# Reshaping a minibinder against CutC

The surface we examined belongs to CutC, a copper homeostasis protein from Spiroplasma, and our sequence may represent just one domain. The binder covered strands near both ends of the target chain, along with neighboring helices, where hydrophobic side chains lay among charged ones.

Target sequence: MFIEIIATNYHDCQIIAQAGNISRIELCADLNRGGLTPPYDVIKESAAGIKIPIRVIVRHRDTDFYCPDDEYQQIKKDIAYIKTTKAEGIVVGILTPDYQIDLVRMQELVTLAYPLAVTFHRAFDLIPDKIAAVQQLAQLEVKTILT

Starting minibinder, 94 residues: MDDIELPVELKLRSRGGRPVIVRFEVPLPEDAEEFLRLRELAREYRRRLREAFRRANDGSDSDEALEQAIEIAKEWAEEFDELEREARRRARRR

In silico complex, binder last:
Amino acid sequence: MFIEIIATNYHDCQIIAQAGNISRIELCADLNRGGLTPPYDVIKESAAGIKIPIRVIVRHRDTDFYCPDDEYQQIKKDIAYIKTTKAEGIVVGILTPDYQIDLVRMQELVTLAYPLAVTFHRAFDLIPDKIAAVQQLAQLEVKTILT
Amino acid sequence: MDDIELPVELKLRSRGGRPVIVRFEVPLPEDAEEFLRLRELAREYRRRLREAFRRANDGSDSDEALEQAIEIAKEWAEEFDELEREARRRARRR
Repeated sequence: MFIEIIATNYHDCQIIAQAGNISRIELCADLNRGGLTPPYDVIKESAAGIKIPIRVIVRHRDTDFYCPDDEYQQIKKDIAYIKTTKAEGIVVGILTPDYQIDLVRMQELVTLAYPLAVTFHRAFDLIPDKIAAVQQLAQLEVKTILT
Repeated sequence: MDDIELPVELKLRSRGGRPVIVRFEVPLPEDAEEFLRLRELAREYRRRLREAFRRANDGSDSDEALEQAIEIAKEWAEEFDELEREARRRARRR
């Protein structure tokens, strides 16, 4: 069984890794707000010090998954930083205002993130036609869908 | 070829303590009915696992509470894996 556990700091990552038989960690900040991008020093420290794979959330707002251009530029900067670390992947998701996958932006992010694995986060639950959404994410080569 | 993974997210949480969020990954099902059934099964397991965690958790925000929550999650992962296999078998018997 593949088990992923969410952590918000390096100390908790160490406990999770030491427990054994845990497959991956998702690293985030502000879990009470659904998980936001962690501070860069936490990303660097955790990715370097933890032996199991880490995927890092890239998300700046807890209100919706529509992304103004300035926040989109920040997402790209965060991905570029994460690529300089030993992290295995990212967790991200961008919708249009009408709750569809923003395919143009998602394709750009997957390309930018390469070779990092990409997880599409729980924004998926807001999409009306979930079967069509799964097919779109498969075509984008997203590795994991949170739902 | 890598298949898309569809994690079944199970949230474990101590009262007033450090949240523990656990995910079990399953391969993406091939048809819509199986996909929807697995999502519904996940909803049922979130309820059961939350109750089991509440009974075992003392409300502490300690390293031991996190360790205990991790061990509960591992125990329940085996039960979920069995039910996921049964749900897939039923979808194929149409």

Every structure was computed, and calculation rather than experiment decided whether an edit helped, hurt or maintained binding. In each round, a script edited the parent sequence, the best binder so far. Edited residues always belong to the binder.

## Round 1

We began with leucine in place of Pro7, proline in place of Glu9 and phenylalanine in place of Leu28. On the target, Pro7 had rested against Thr144, Ile145 and Leu146, Glu9 had paired with Arg122, and Leu28 had touched Val134.

The combination was predicted to be neutral, and the parent stayed. Leu7 gained backbone hydrogen bonds to target Ile145 and Thr147, and Phe28 reached additional hydrophobic residues, but Pro9 lost the salt bridge. Gains and losses may have cancelled.

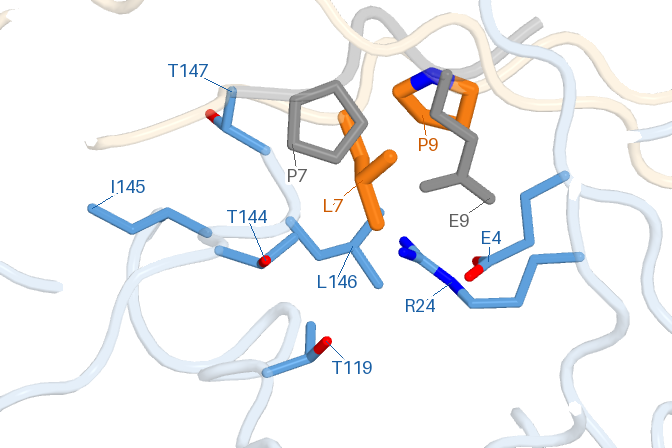
Leucine in place of Pro7 and proline in place of Glu9 near target Thr144 to Thr147, with old side chains gray, new ones orange and target residues blue. Dashes in these pictures mark polar contacts in a single prediction; the description keeps to bonds found in a majority of the models.

## Round 2

Next came leucine in place of Pro19 and glycine in place of Arg23. Pro19 had touched target Leu31, while Arg23 had formed salt bridges with target Glu4 and Glu26.

Predicted affinity held level, so neither edit was kept. Leu19 found no lasting partner and Gly23 only grazed the target. The contacts did not explain why these losses were tolerated.

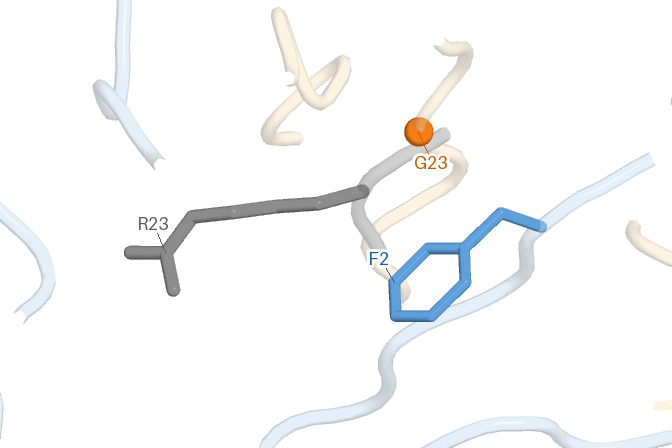
Glycine in place of Arg23 near target Phe2, with the old binder overlaid on the new pose.

## Round 3

We tried methionine in place of Arg39, a helix residue that had formed a salt bridge with target Asp125 and a hydrogen bond with Thr147, while lying near Lys130.

Predicted affinity fell, and arginine stayed. Methionine merely brushed Thr147. Losing the polar bonds probably outweighed any relief from repulsion by the lysine.

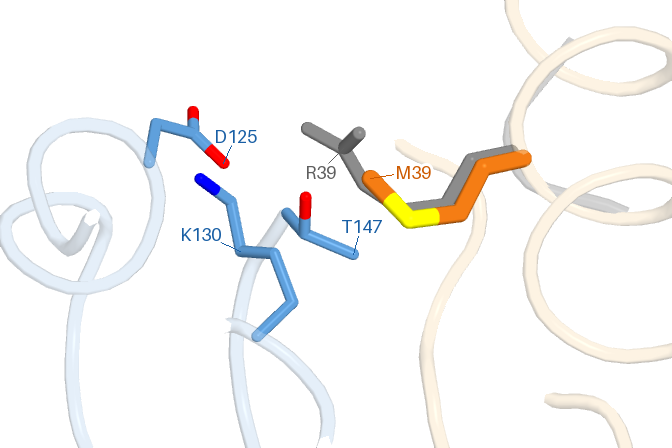
Methionine in place of Arg39, with target Asp125, Lys130 and Thr147.

## Round 4

This round put tyrosine in place of Glu71, which had skimmed target Ala19 from the second helix.

The edit was predicted to be neutral and was dropped. The ring made no persistent contact, suggesting a peripheral position.

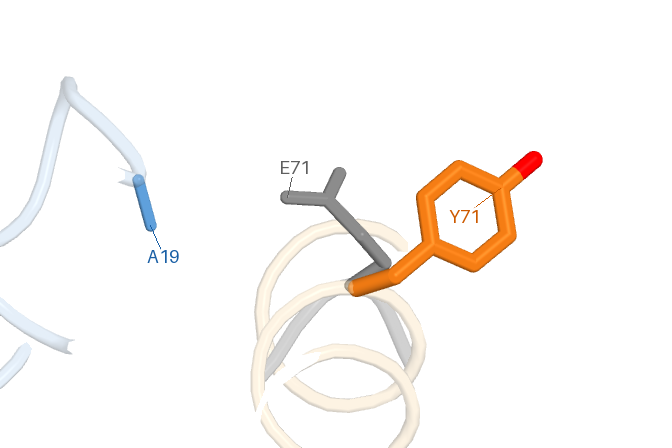
Tyrosine in place of Glu71 near target Ala19.

## Round 5

Here we had leucine in place of Phe24 and tyrosine in place of Phe35. Phe24 had touched target Met1 and Ile3; Phe35 had nestled against target Phe124, Ile131 and Val134.

The pair came out even in the prediction, leaving the parent unchanged. Leu24 retained Ile3, while Tyr35 lost its hydrophobic partners. Added packing from the binder's second helix may have compensated.

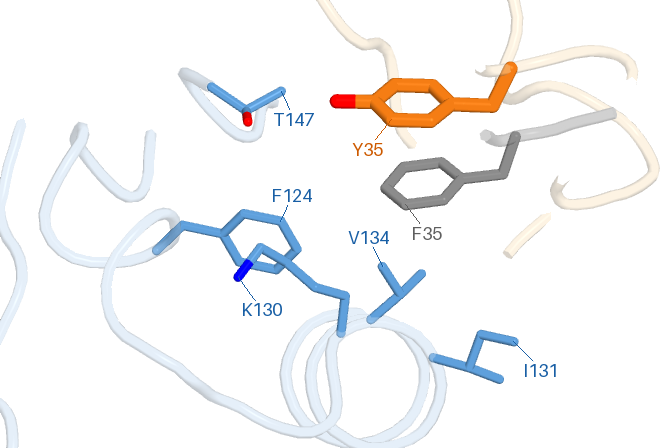
Tyrosine in place of Phe35, with target Phe124, Ile131 and Val134.

## Round 6

We then tested valine in place of Ile21 and leucine in place of Glu25, both on the second strand. Ile21 had touched target Ile6 and Leu31. Glu25 had lain against target Phe2, attracted to Arg24 but close to the negative Glu4.

Predicted affinity rose, and this became the parent sequence. Both positions kept their packing and backbone bonds, and binder Glu5 now paired with target Arg24. Removing a repulsive charge beside Phe2 plausibly helped, although neither edit was tested alone.

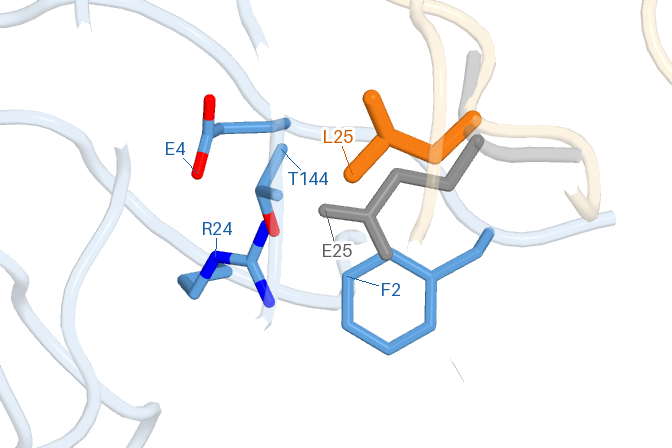
Leucine in place of Glu25, with target Phe2, Glu4 and Arg24.

## Round 7

Now came leucine in place of Pro7 by itself. In this parent, the proline had packed only on target Leu146.

The edit was predicted to stabilize the complex and was carried forward. Leu7 touched target Phe2, Glu4, Thr144 and Leu146, and bonded to the backbone of Ile145 and Thr147. Proline lacks an amide hydrogen, so leucine probably improved strand pairing as well as packing. The accompanying edits in round 1 may have masked this benefit.

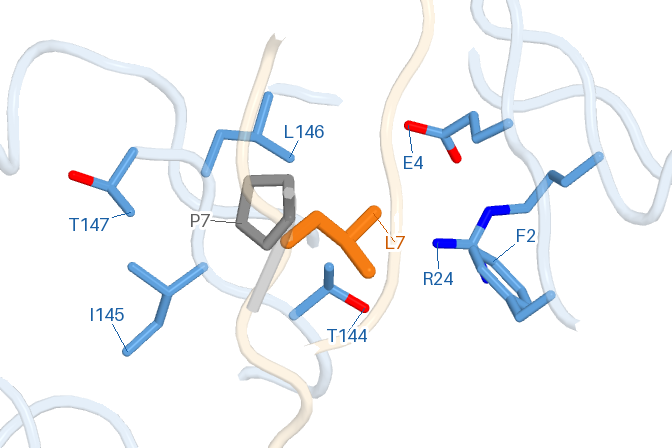
Leucine in place of Pro7, with target Phe2, Glu4 and Thr144 to Thr147.

## Round 8

We tried proline in place of Glu30, a loop residue in glancing contact with target Ile131.

Predicted affinity was essentially unchanged, and the parent stood. Proline touched Ile131 just as lightly, so little was apparently at stake.

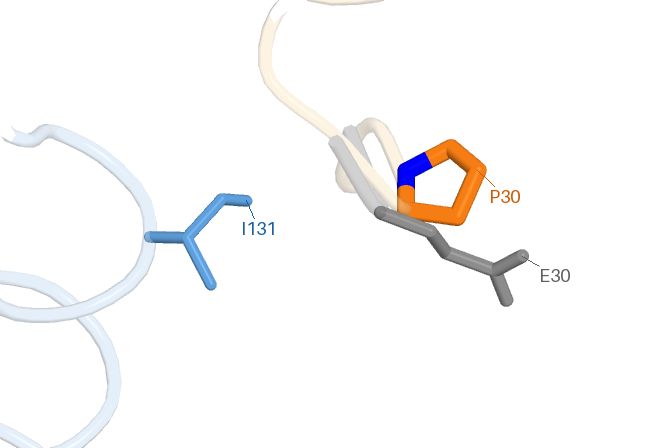
Proline in place of Glu30 beside target Ile131.

## Round 9

The edits were glutamate in place of Lys11 and isoleucine in place of Ala32. The old residues had only brushed target Leu31 and Ile131, respectively.

They were predicted to be neutral together and were set aside. Glu11 found no regular partner, and Ile32 still only grazed Ile131, so its extra bulk seemed to go unused.

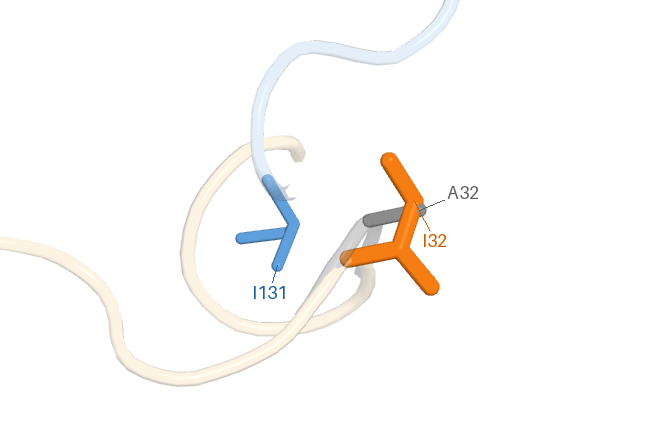
Isoleucine in place of Ala32 beside target Ile131.

## Round 10

Next was methionine in place of Ile4, a loop residue lodged among target Leu137, Ala138, Val142, Lys143 and Ile145.

The variant tied with the parent in the prediction and was not adopted. Methionine touched the same residues, suggesting that this patch accepted different hydrophobic shapes.

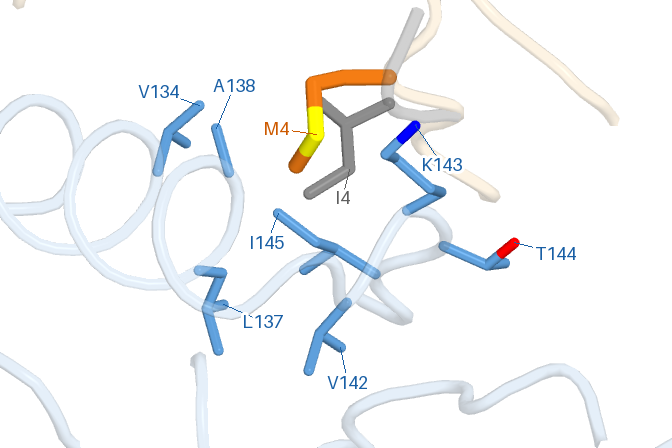
Methionine in place of Ile4, with target Leu137, Ala138, Val142 and Ile145.

## Round 11

We combined lysine in place of Leu7, isoleucine in place of Arg23 and glutamate in place of Pro29. Leu7 had paired with the target's terminal strand, Arg23 had engaged target Glu4 and Glu26, and Pro29 had skimmed target Ile131.

Predicted affinity fell sharply, and the variant was discarded. The binder shifted, Lys7 and Glu29 had no stable contacts, and Ile23 kept only its backbone bond. Since losing Arg23 had been tolerated earlier, a charge at the well-packed position 7 was the likeliest cause, though it was not isolated.

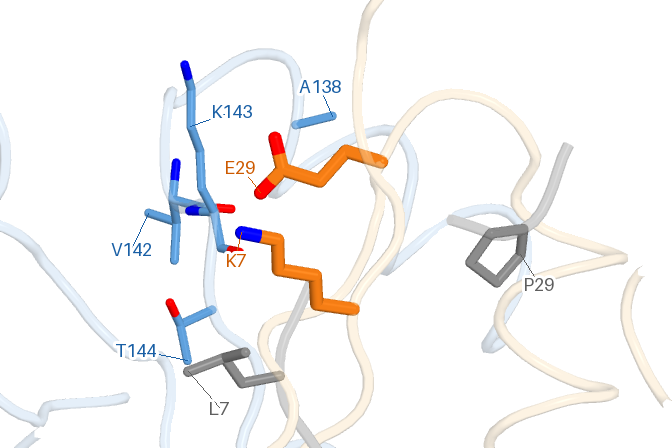
Lysine in place of Leu7 and glutamate in place of Pro29, with target Ala138 and Val142 to Thr144, and the old binder overlaid on the new pose.

## Round 12

This round brought valine in place of Asp3, serine in place of Glu5 and threonine in place of Arg18. On the target, Asp3 had brushed Lys143, Glu5 had bonded to Arg24, Lys143, Thr144 and Ile145, and Arg18 had paired with Asp12.

The set came out behind in the prediction, so the parent remained. Val3 made only faint contact, Ser5 kept just a backbone bond to Ile145, and Thr18 disengaged. Binder Arg15 took over Asp12, so the losses at position 5 may have mattered most.

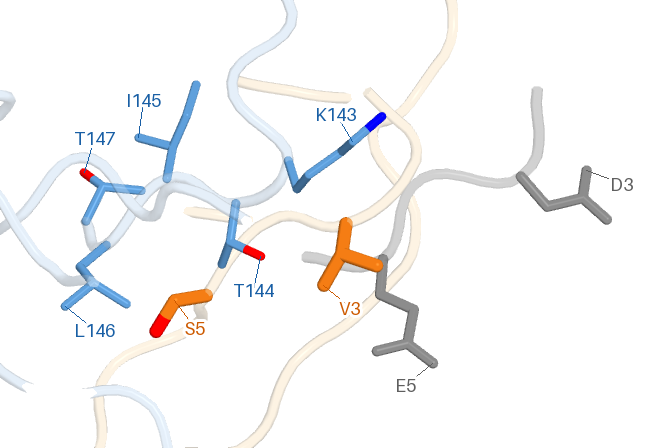
Serine in place of Glu5 and valine in place of Asp3 near target Lys143 to Thr147, with the old binder overlaid on the new pose.

## Round 13

We tried tyrosine in place of Phe24 and glutamate in place of Asp31. Phe24 had packed on target Ile3, and Asp31 had lightly touched target Ile131.

The pair was predicted to be strongly deleterious and was not kept. Tyr24 touched target Met1 and Ile3, while Glu31 lost contact. These modest differences did not explain the drop; an awkwardly buried hydroxyl was one untested possibility.

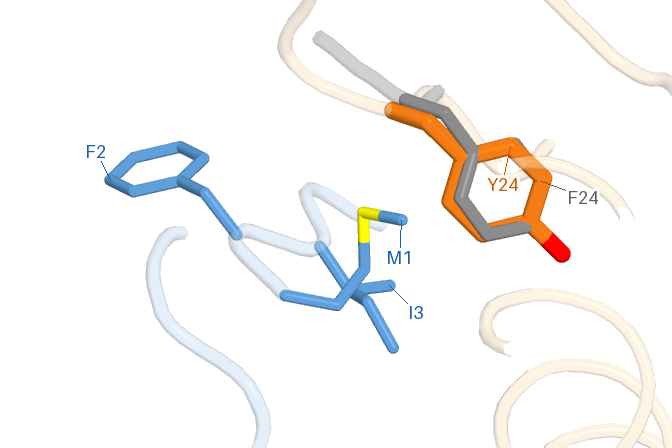
Tyrosine in place of Phe24, with target Met1, Phe2 and Ile3.

## Round 14

Then came valine in place of Ile4, leucine in place of Pro19 and alanine in place of Arg90. Ile4 had occupied the patch around target Ala138, Pro19 had touched target Leu31 and Asn32, and Arg90 had no regular partner.

Predicted affinity was higher, and all three edits entered the parent sequence. Val4 covered less of its patch, Leu19 touched Leu31, and Ala90 stayed clear of the target. A new salt bridge between binder Asp3 and target Lys143 may have contributed, but no single edit could be credited.

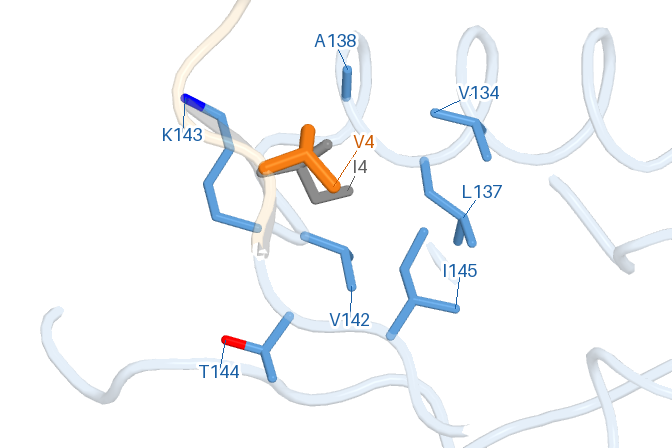
Valine in place of Ile4, with target Ala138, Lys143 and Ile145.

## Round 15

We tested proline in place of Leu7, phenylalanine in place of Arg13 and tryptophan in place of Asp63. Leu7 had paired with the target's terminal strand, while Arg13 and Asp63 had hydrogen-bonded to target Asn32 and His11, respectively.

These edits were predicted to destabilize the complex greatly, and the parent was retained. All those bonds vanished: Pro7 touched only Leu146, Phe13 had no steady partner, and Trp63 grazed Ile15. Round 7 suggested that proline caused at least part of the loss.

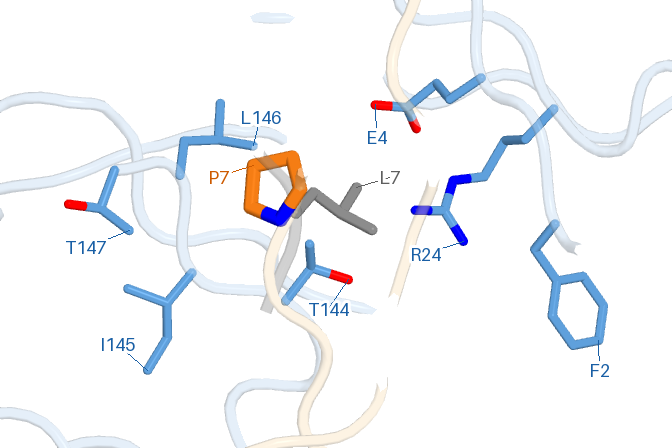
Proline in place of Leu7, with target Phe2, Glu4 and Thr144 to Thr147.

## Round 16

We revisited proline in place of Glu30, which still only skimmed target Ile131.

Again the edit was predicted to be neutral and was left out. The contact remained faint, consistent with a tolerant loop position.

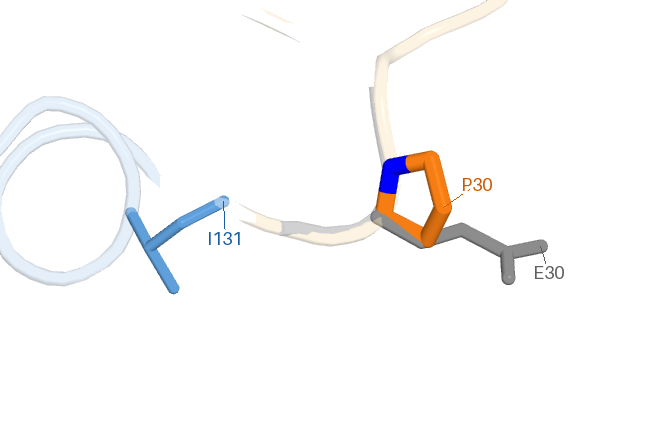
Proline in place of Glu30 near target Ile131.

## What the target wants from a binder

The best design came from round 14 and carried Val4, Leu7, Leu19, Val21, Leu25 and Ala90. Its predicted affinity was far higher than the starting design's, and its interface was modelled with confidence.

Final sequence: MDDVELLVELKLRSRGGRLVVVRFLVPLPEDAEEFLRLRELAREYRRRLREAFRRANDGSDSDEALEQAIEIAKEWAEEFDELEREARRAARRR

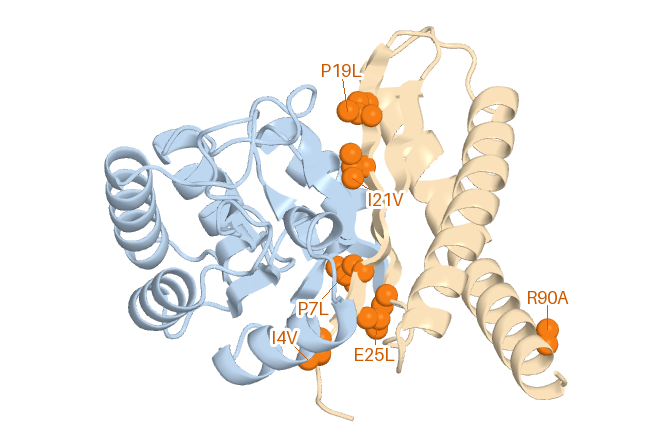
The whole final complex, with the target pale blue, the binder pale orange and side chains differing from the start as orange spheres.

The predictions favored backbone pairing with both ends of the target, through binder positions 5, 7 and 9 on one strand and 21 and 23 on the other. Leucine at 7 had the clearest support, supplying both hydrophobic packing and a free backbone amide. Aliphatic residues suited binder positions 4, 21 and 25, facing target Ala138, Ile6 and Phe2. Binder Phe24, Phe35, Leu66 and Ile70 covered further hydrophobic surface, although the last two were never varied.

Among polar residues, the predictions favored keeping binder Glu5 opposite target Arg24, and Asp63 beside target His11, though both were changed only alongside other edits. Arginine beat methionine at 39, but made no steady contact in the final model.

The predictions argued against proline at binder position 7 and, less directly, against lysine there or Tyr24 combined with Glu31. Extra bulk at peripheral positions such as 32 and 71 brought no predicted gain.